A nanobody against a Pseudomonas DUF7673 protein

An aspartate sat on a loop of our target, flanked by isoleucines, a negative charge just beside a greasy helical surface. The target was a DUF7673 domain-containing protein from Pseudomonas, and the binder was a nanobody. All structures and binding effects here were estimated by modelling, and none has been tested experimentally.

The target sequence: MAKGVKPAPLREIDIDDDVLSCLNQLVAAAISGTQSAEPVAAFLMAWHDAERHGGFDFSELPRMQPAARQAAVKLFGWLSENPVTPGDLGLDIIFQAIGTRWAY

The starting nanobody: QVQLVESGGGLVQAGGSLRLSCAASGFIYEILLTRWYRQAPGKEREWVAAINDSSGRTYYADSVKGRFTISRDNAKNTVYLQMNSLKPEDTAVYYCNVLDLTDDLQILRYWGQGTQVTVSA

Computed backbone of the complex, before any changes:
């Protein structure tokens, strides 16, 4: 009998300094009120709760400033090795605020 | 400016207990996450425990699970690390670390200066 699938191991929830900087850049962009803010907000909201806010549409990448795309790639790469939610990092309040600003 | 102050360290015999405190002084807008790290002489700093301040969810390194408990006293804005069944390999300087959310939605990280824990055989 095969062993049951183990749940993902608890991971250190210590976000790297460079990833934290990328996250701060993305949060600033998402609340900026510019046209590039919408795809950045969508990227962050898909991480927070895609069932509620929808997934991120890759065809939106050209609308993002190059620095925002690079920050998003860094964050996604880190998440691929550290599969945590914003809530696991204590970020619920920030993501609720982004959702409120963007959703009106 | 924010200052984190750890306290409660000391010398204890193996099998004993200590309770560490991490208290913030200065203006903190919103604490998101509090963590404990430790560093023994000549070794790299290692993560010990964390509490997500908004959810109350706690996390532990495998080496301390079942022996250490992290908790928060919201009234005093203080996080504690209760360390039971201490072993000589727990000897280290213990540091707290806080993620703070500013009112313009920036996430800032602060470190304390540390408190020494020494566990004698």
């Amino acid at each position: 009998m095969a062993k049951g699938v183990k749940p993902a191991p608890l991971r250190e929830i210590d976000i790297d300094d460079d990833v934290l900087s990328c996250l701060n850049q993305l949060v600033a962009a998402a609340i900026s009120g510019t046209q590039s803010a919408e795809p950045v907000a969508a990227f962050l909201m898909a991480w927070h709760d895609a069932e509620r806010h929808g997934g991120f549409d890759f065809s939106e990448l050209p609308r993002m400033q190059p620095a925002a795309r690079q920050a998003a790639v860094k964050l996604f790469g880190w998440l691929s090795e550290n599969p945590v939610t914003p809530g696991d990092l204590g970020l619920d309040i920030i993501f609720q605020a982004i959702g409120t600003r963007w959703a009106y | 400016q924010v200052q984190l102050v750890e306290s409660g360290g000391g010398l204890v015999q193996a099998g004993g207990s200590l309770r560490l405190s991490c208290a913030a002084s200065g203006f903190i807008y919103e604490i998101l996450l509090t963590r404990w790290y430790r560093q023994a002489p000549g070794k790299e700093r290692e993560w010990v425990a964390a509490i997500n301040d908004s959810s109350g969810r706690t996390y532990y390194a495998d080496s301390v699970k079942g022996r250490f408990t992290i908790s928060r006293d919201n009234a005093k804005n203080t996080v504690y690390l209760q360390m039971n069944s201490l072993k000589p390999e727990d000897t280290a300087v213990y540091y707290c670390n806080v993620l703070d959310l500013t009112d313009d939605l920036q996430i800032l990280r602060y470190w304390g200066q540390g408190t020494q824990v020494t566990v004698s055989a």

That aspartate was the target's Asp14. Numbering runs sequentially along each chain, without an antibody scheme. Each design changed the nanobody and was compared with the best so far, which I'll call the incumbent.

We began with Ser54→Lys and Ile107→Thr. Ser54, in CDR2, only grazed target Ile93, while Ile107, in CDR3, nestled among the target's Leu20, Leu23, Leu91 and Ile94 and made a backbone hydrogen bond to Asn24. The variant seemed, by prediction, to bind far less strongly than the incumbent. No reliable complex emerged. A small polar residue may have suited that greasy pocket poorly, though the changes were not separated.

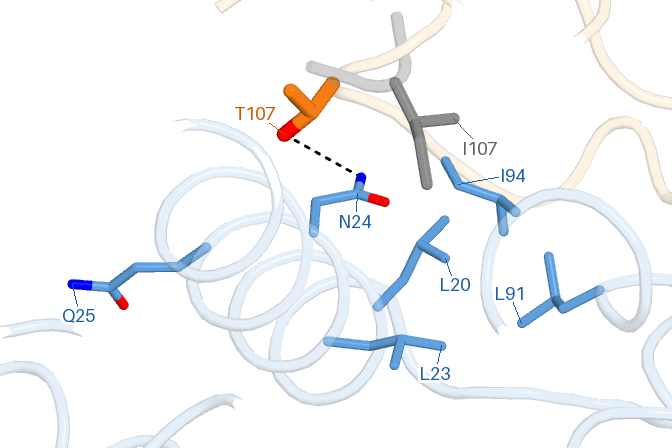
Ile107→Thr among target Leu20, Leu23, Asn24, Leu91 and Ile94, with the old side chain gray, the new one orange and the target's residues blue. These views use one predicted model apiece and draw its polar contacts as dashes; the text counts only contacts that most of the models share.

Next came Tyr59→Leu and Arg109→Asn. Tyr59, in CDR2, leaned on target Leu10. Arg109, in CDR3, formed salt bridges with target Asp14 and Asp17, and lay against Ile15 while hydrogen bonding to its backbone. The variant behaved in the model as a severely compromised binder. Leu59 still reached Leu10, but Asn109 met only Leu20, and the nanobody's Arg35 lost its own bridge to Asp14. Leaving the aspartates without positive partners was the likely cost.

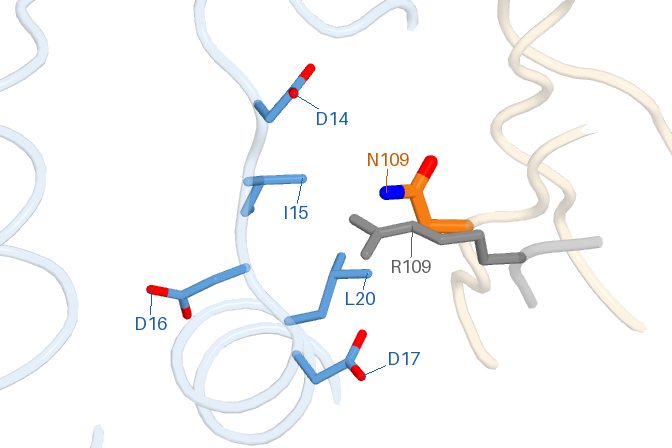
Arg109→Asn beside target Asp14, Ile15, Asp17 and Leu20.

Then Gln106→Asn shortened a CDR3 residue that just brushed target Asn24. This probably made no difference to predicted binding, and the incumbent stayed. Asparagine brushed the same residue, so little seemed to depend on the amide's reach.

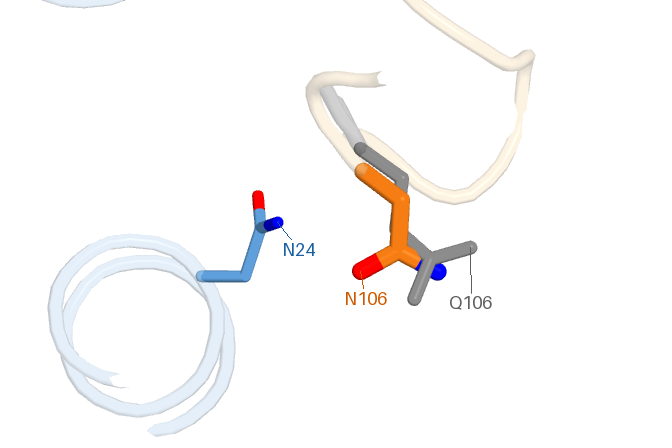
Gln106→Asn next to target Asn24.

Tyr59→Asp and Arg109→Phe revisited the contact with target Leu10 and the bridges to the aspartates. The computed verdict was a probably worse binder. Asp59 stayed by Leu10, and Phe109 covered Ile15 and Leu20. The nanobody's Ala50 and Arg57 gained contacts near Leu10, but Arg35 let go of Asp14 and Trp47 of Glu12. Added nonpolar contact apparently could not repay the lost charge pairing.

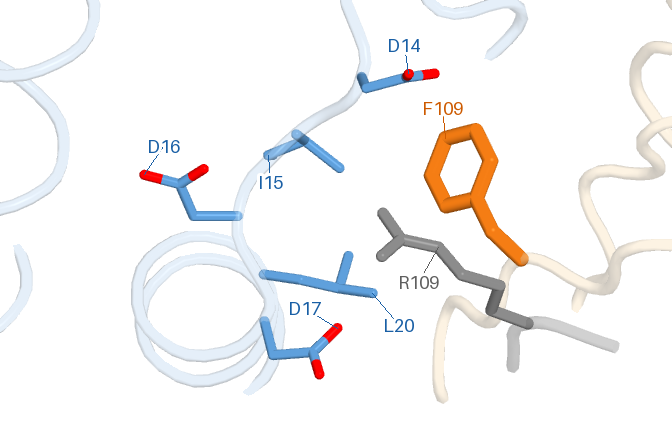
Arg109→Phe beside target Asp14, Ile15, Asp17 and Leu20.

Ser54→His and Ile107→His put histidines at the light touch on target Ile93 and in the leucine-lined pocket. This form was predicted to perform far worse than the incumbent. The model found no dependable arrangement, so there were no new contacts to read. A polar ring among leucines was a plausible culprit.

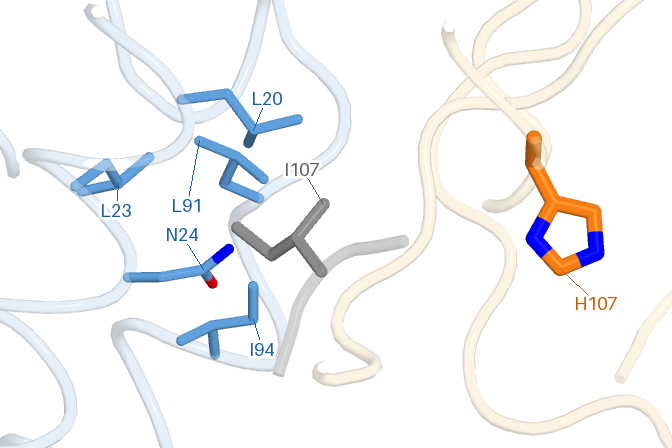
Ile107→His, laid onto the earlier design's pose, among target Leu20, Leu23, Asn24, Leu91 and Ile94.

Leu105→Met and Ile107→Tyr both fell in CDR3, where Leu105 rested on target Ile31 and Ile107 filled the pocket. The modelled variant seemed to bind less strongly than the incumbent. Yet Met105 added Ile94, and Tyr107 kept the old contacts and hydrogen bonded to the backbone of Leu91. The contacts did not explain the loss.

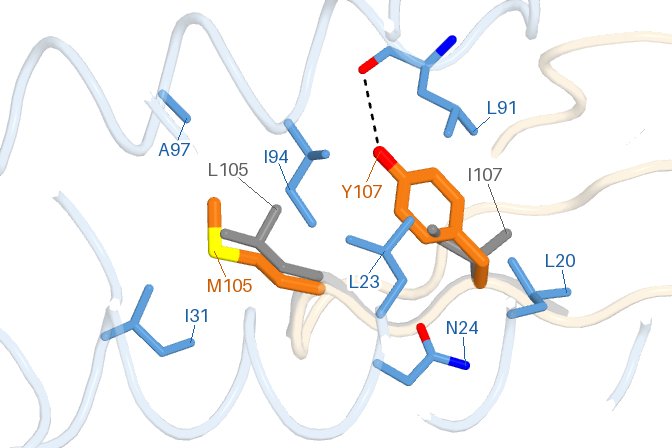
Ile107→Tyr and Leu105→Met against target Leu20, Leu23, Ile31, Leu91 and Ile94.

Asn52→Val, at a CDR2 position skimming target Gly90, came with Arg109→Tyr at the bridge to the aspartates. The pair behaved, computationally, as a much poorer binder. Val52 remained peripheral. Tyr109 hydrogen bonded to Asp17 and touched Leu20, while the nanobody's Arg35 again lost Asp14. A neutral hydrogen bond was presumably a poor substitute for salt bridges.

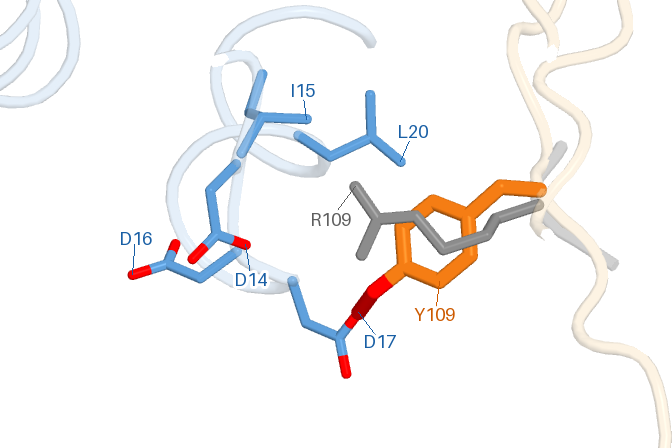
Arg109→Tyr beside target Asp14, Ile15, Asp17 and Leu20.

Tyr59→Thr and Arg109→Ile placed branched residues where the originals met target Leu10 and the acidic patch. Together they probably impaired predicted binding severely. Thr59 scarcely reached Arg11, and Ile109 found only Leu20. The nanobody's Arg57 gained a salt bridge to target Asp88, which apparently could not offset those lost at 109.

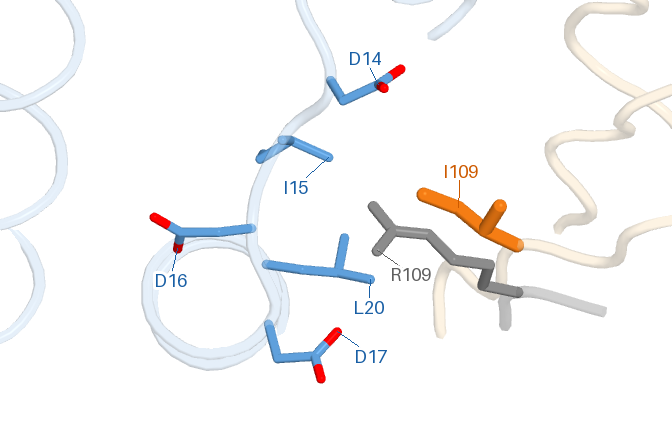
Arg109→Ile beside target Asp14, Ile15, Asp17 and Leu20.

Ile107→Thr then appeared alone, replacing the side chain held by target Leu20, Leu23, Leu91 and Ile94. The prediction marked it as probably a far worse binder. Again no trustworthy complex formed, so this change was sufficient by itself. Threonine branches like isoleucine but is shorter and carries a hydroxyl, which suggested that the pocket needed nonpolar filling.

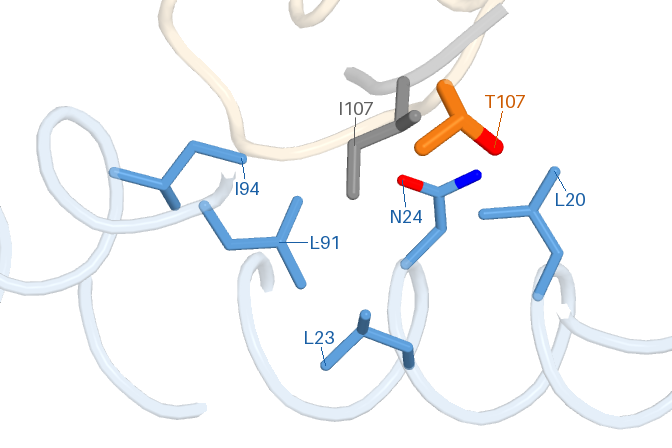
Ile107→Thr, laid onto the earlier design's pose, among target Leu20, Leu23, Asn24, Leu91 and Ile94.

Arg35→Phe replaced the CDR1 partner of target Asp14, and Ser54→Tyr enlarged the residue skirting Ile93. In the model this form performed far worse than the incumbent. Its placement was too uncertain to interpret. Losing the salt bridge could have been responsible, but every design that changed Ser54 also changed something else, so its share remained unknown.

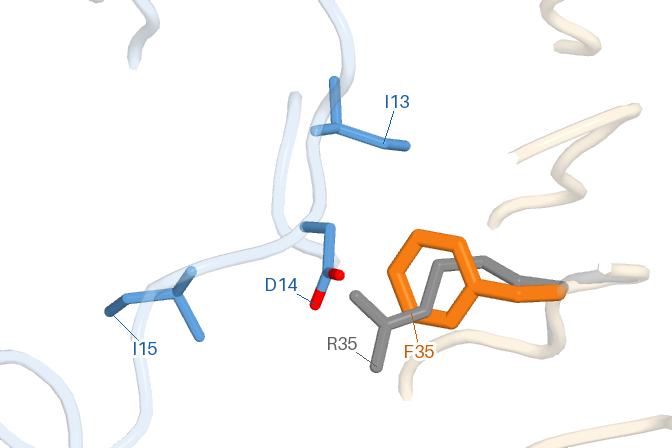
Arg35→Phe, laid onto the earlier design's pose, near target Ile13, Asp14 and Ile15.

Arg109→Lys, on its own, altered the side chain engaging target Asp14, Ile15 and Asp17. The variant seemed, by prediction, to bind more strongly, and it became the incumbent. Lysine preserved the salt bridges and the hydrogen bond to the Ile15 backbone, and lay against Asp14. The nanobody's framework Tyr37 gained a hydrogen bond to the backbone of Glu12. Positive charge was probably the requirement here, and the more compact head group may have let the target loop settle closer.

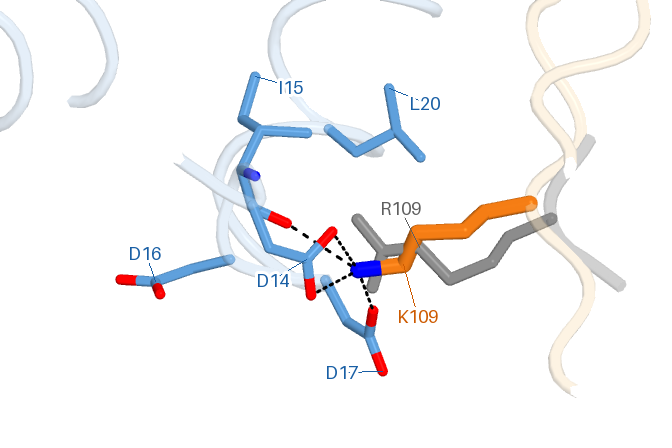
Arg109→Lys beside target Asp14, Ile15, Asp17 and Leu20.

With Lys109 carried forward, Leu99→Phe and Ile107→Trp enlarged CDR3 residues. Leu99 had grazed target Leu89, and Ile107 now contacted Leu20, Leu91 and Ile94. The variant behaved as a badly compromised binder in the model. No convincing complex was found. Crowding by either ring was a reasonable guess, since greasiness helps only when the shape fits.

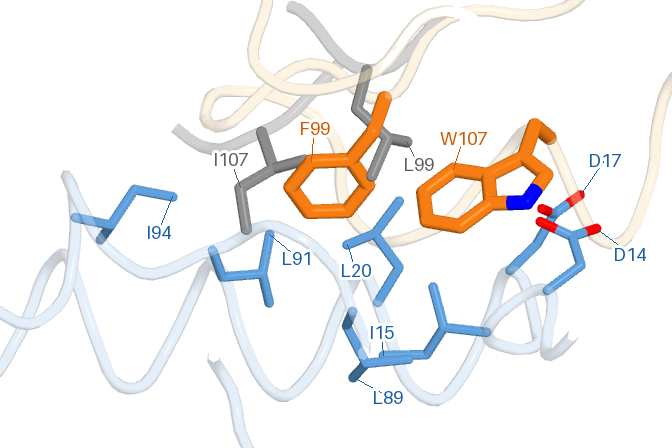
Ile107→Trp and Leu99→Phe, laid onto the earlier design's pose, near target Leu20, Leu89, Leu91 and Ile94.

Tyr59→Leu returned alone, with the tyrosine now resting on target Arg11. It probably left predicted binding about the same, and was not kept. Leucine held that contact, while the nanobody's Lys109 gained Leu20 and Tyr37 lost its bond to Glu12. This tolerance suggested that Arg109→Asn had done the damage in their earlier pairing.

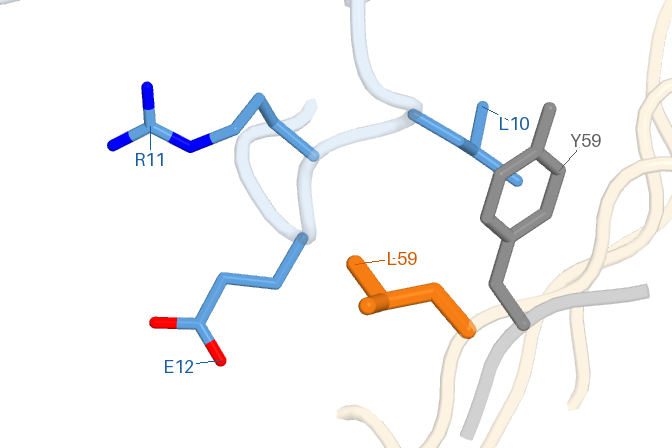
Tyr59→Leu beside target Leu10, Arg11 and Glu12.

Leu33→Phe changed a CDR1 residue in faint contact with target Leu89, and Leu105→Asn changed one now sitting on Ala97. The computed verdict was a probably weaker binder. Phe33 reached Gly90, but Asn105 only skimmed the helices. The nanobody's Leu101 and Ile107 both lost Ile94, and Gln106 lost a hydrogen bond to Asn24. A polar residue on that nonpolar surface may have loosened CDR3.

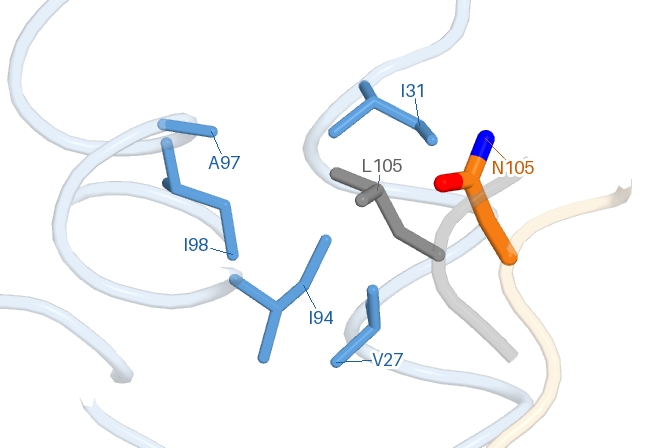
Leu105→Asn facing target Val27, Ile31, Ile94 and Ala97.

Leu105→Thr came with Gln106→Ser. The leucine touched target Ala97, and the glutamine by now lay against Asn24, hydrogen bonded to its backbone. This form was predicted to perform worse than the incumbent. Thr105 contacted Ile94, but the nanobody's Leu101 and Ile107 withdrew from it, and Ser106 hardly reached Asn24. The shorter side chains probably covered the helices less well.

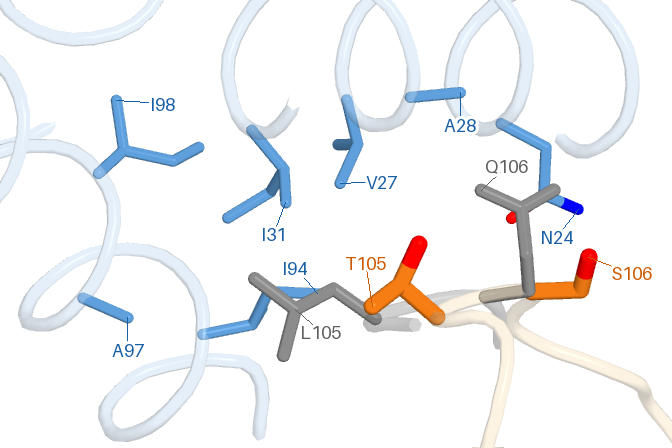
Leu105→Thr and Gln106→Ser near target Asn24, Ile31, Ile94 and Ala97.

Asn52→Val, where there was now no consistent target contact, was paired with Leu105→Trp at the contact with target Ala97. The modelled variant seemed to bind more strongly, and both changes entered the incumbent. Trp105 spread across Ile31, Ile94 and Ala97, the nanobody's Leu33 picked up Leu89, and Val52 stayed clear of the target. A broad ring covering a nonpolar patch was the likelier explanation, although neither change was tried alone.

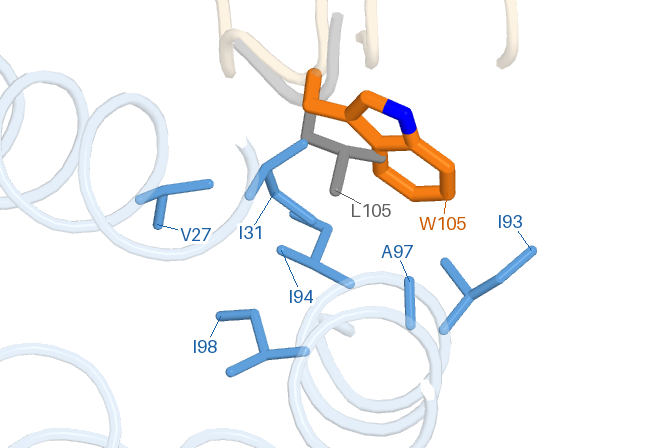
Leu105→Trp against target Ile31, Ile93, Ile94 and Ala97.

Leu32→Val trimmed a CDR1 residue loosely near target Gly90, Leu91, Ile93 and Ile94, and Tyr59→Phe removed the hydroxyl from the ring beside Arg11. The variant behaved as an improved binder in the model and became the incumbent. Val32 settled on Gly90, and Phe59 shifted to Ile13 and Asp88. The nanobody's Leu33 also reached Ile13, and Tyr37 traded its hydrogen bond to Glu12 for one to Asp14, though Arg35 lost a bond to the Ile13 backbone. Better burial of Ile13 may have helped, but the credit could not be divided.

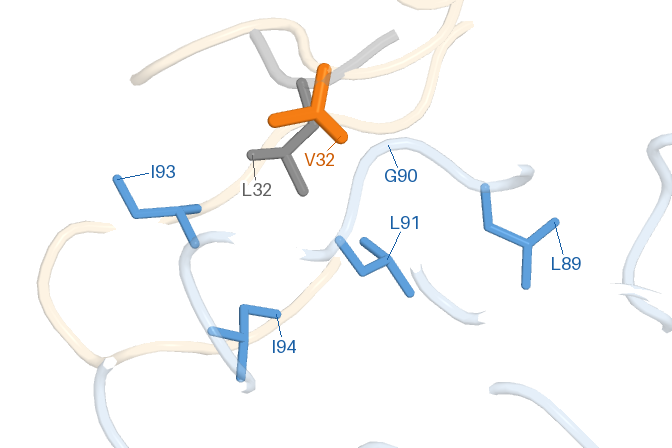
Leu32→Val near target Gly90, Leu91, Ile93 and Ile94.

Trp105→Phe and Lys109→Tyr came next. The tryptophan covered target Ile31, Ile93, Ile94 and Ala97, while the lysine bridged to Asp17, bonded to the Ile15 backbone and touched Leu20. The pair probably impaired predicted binding, so the incumbent stood. Phe105 no longer reached Ile93, Tyr109 lay against Asp17 and Leu20 without those polar bonds, and the nanobody's Gln106 lost Asn24. Both the smaller ring and the missing charge could have contributed.

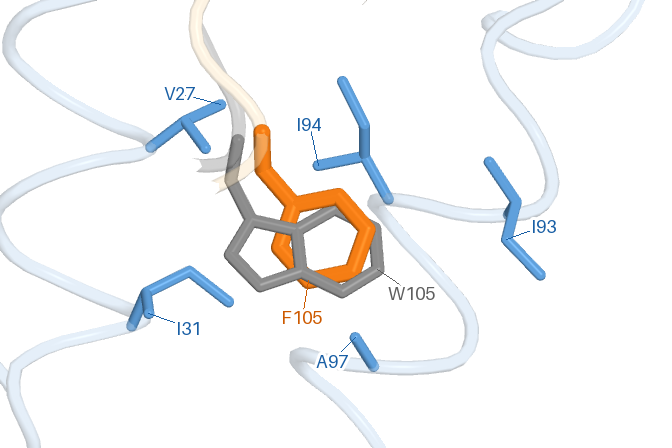
Trp105→Phe against target Ile31, Ile93, Ile94 and Ala97.

The best design overall therefore carried Leu32→Val, Asn52→Val, Tyr59→Phe, Leu105→Trp and Arg109→Lys. It was predicted to bind far better than the start, with a confidently modelled interface.

Its sequence: QVQLVESGGGLVQAGGSLRLSCAASGFIYEIVLTRWYRQAPGKEREWVAAIVDSSGRTFYADSVKGRFTISRDNAKNTVYLQMNSLKPEDTAVYYCNVLDLTDDWQILKYWGQGTQVTVSA

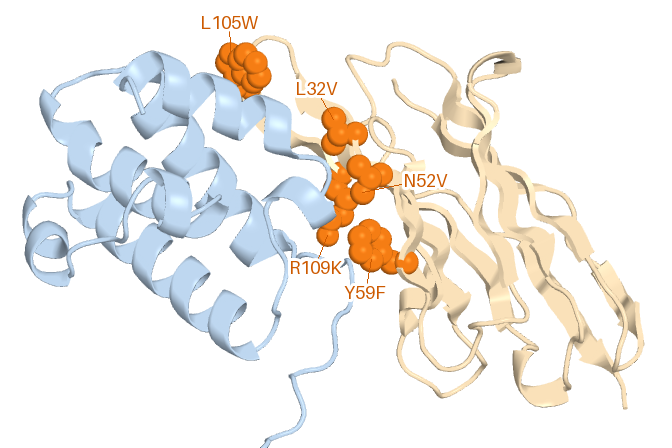
The final complex, with the target pale blue, the nanobody pale orange and the side chains that differ from the start as orange spheres.

So what did this target want? The predictions favored positive charge facing its Asp14 and Asp17, supplied by the nanobody's Arg35 and Lys109, with lysine preferred to arginine at 109. They favored isoleucine at 107, in the pocket of target Leu20, Leu23, Leu91 and Ile94. With less certainty, because the changes came in pairs, they favored tryptophan at 105 across Ile31, Ile93, Ile94 and Ala97, phenylalanine at 59 against Ile13, and valine at 32 against Gly90.

They argued against neutral residues at 109, polar or bulky aromatic ones at 107, and small polar ones at 105. The modelled gains came from keeping the aspartates paired and the pocket snugly filled while covering more of the nonpolar surface around them.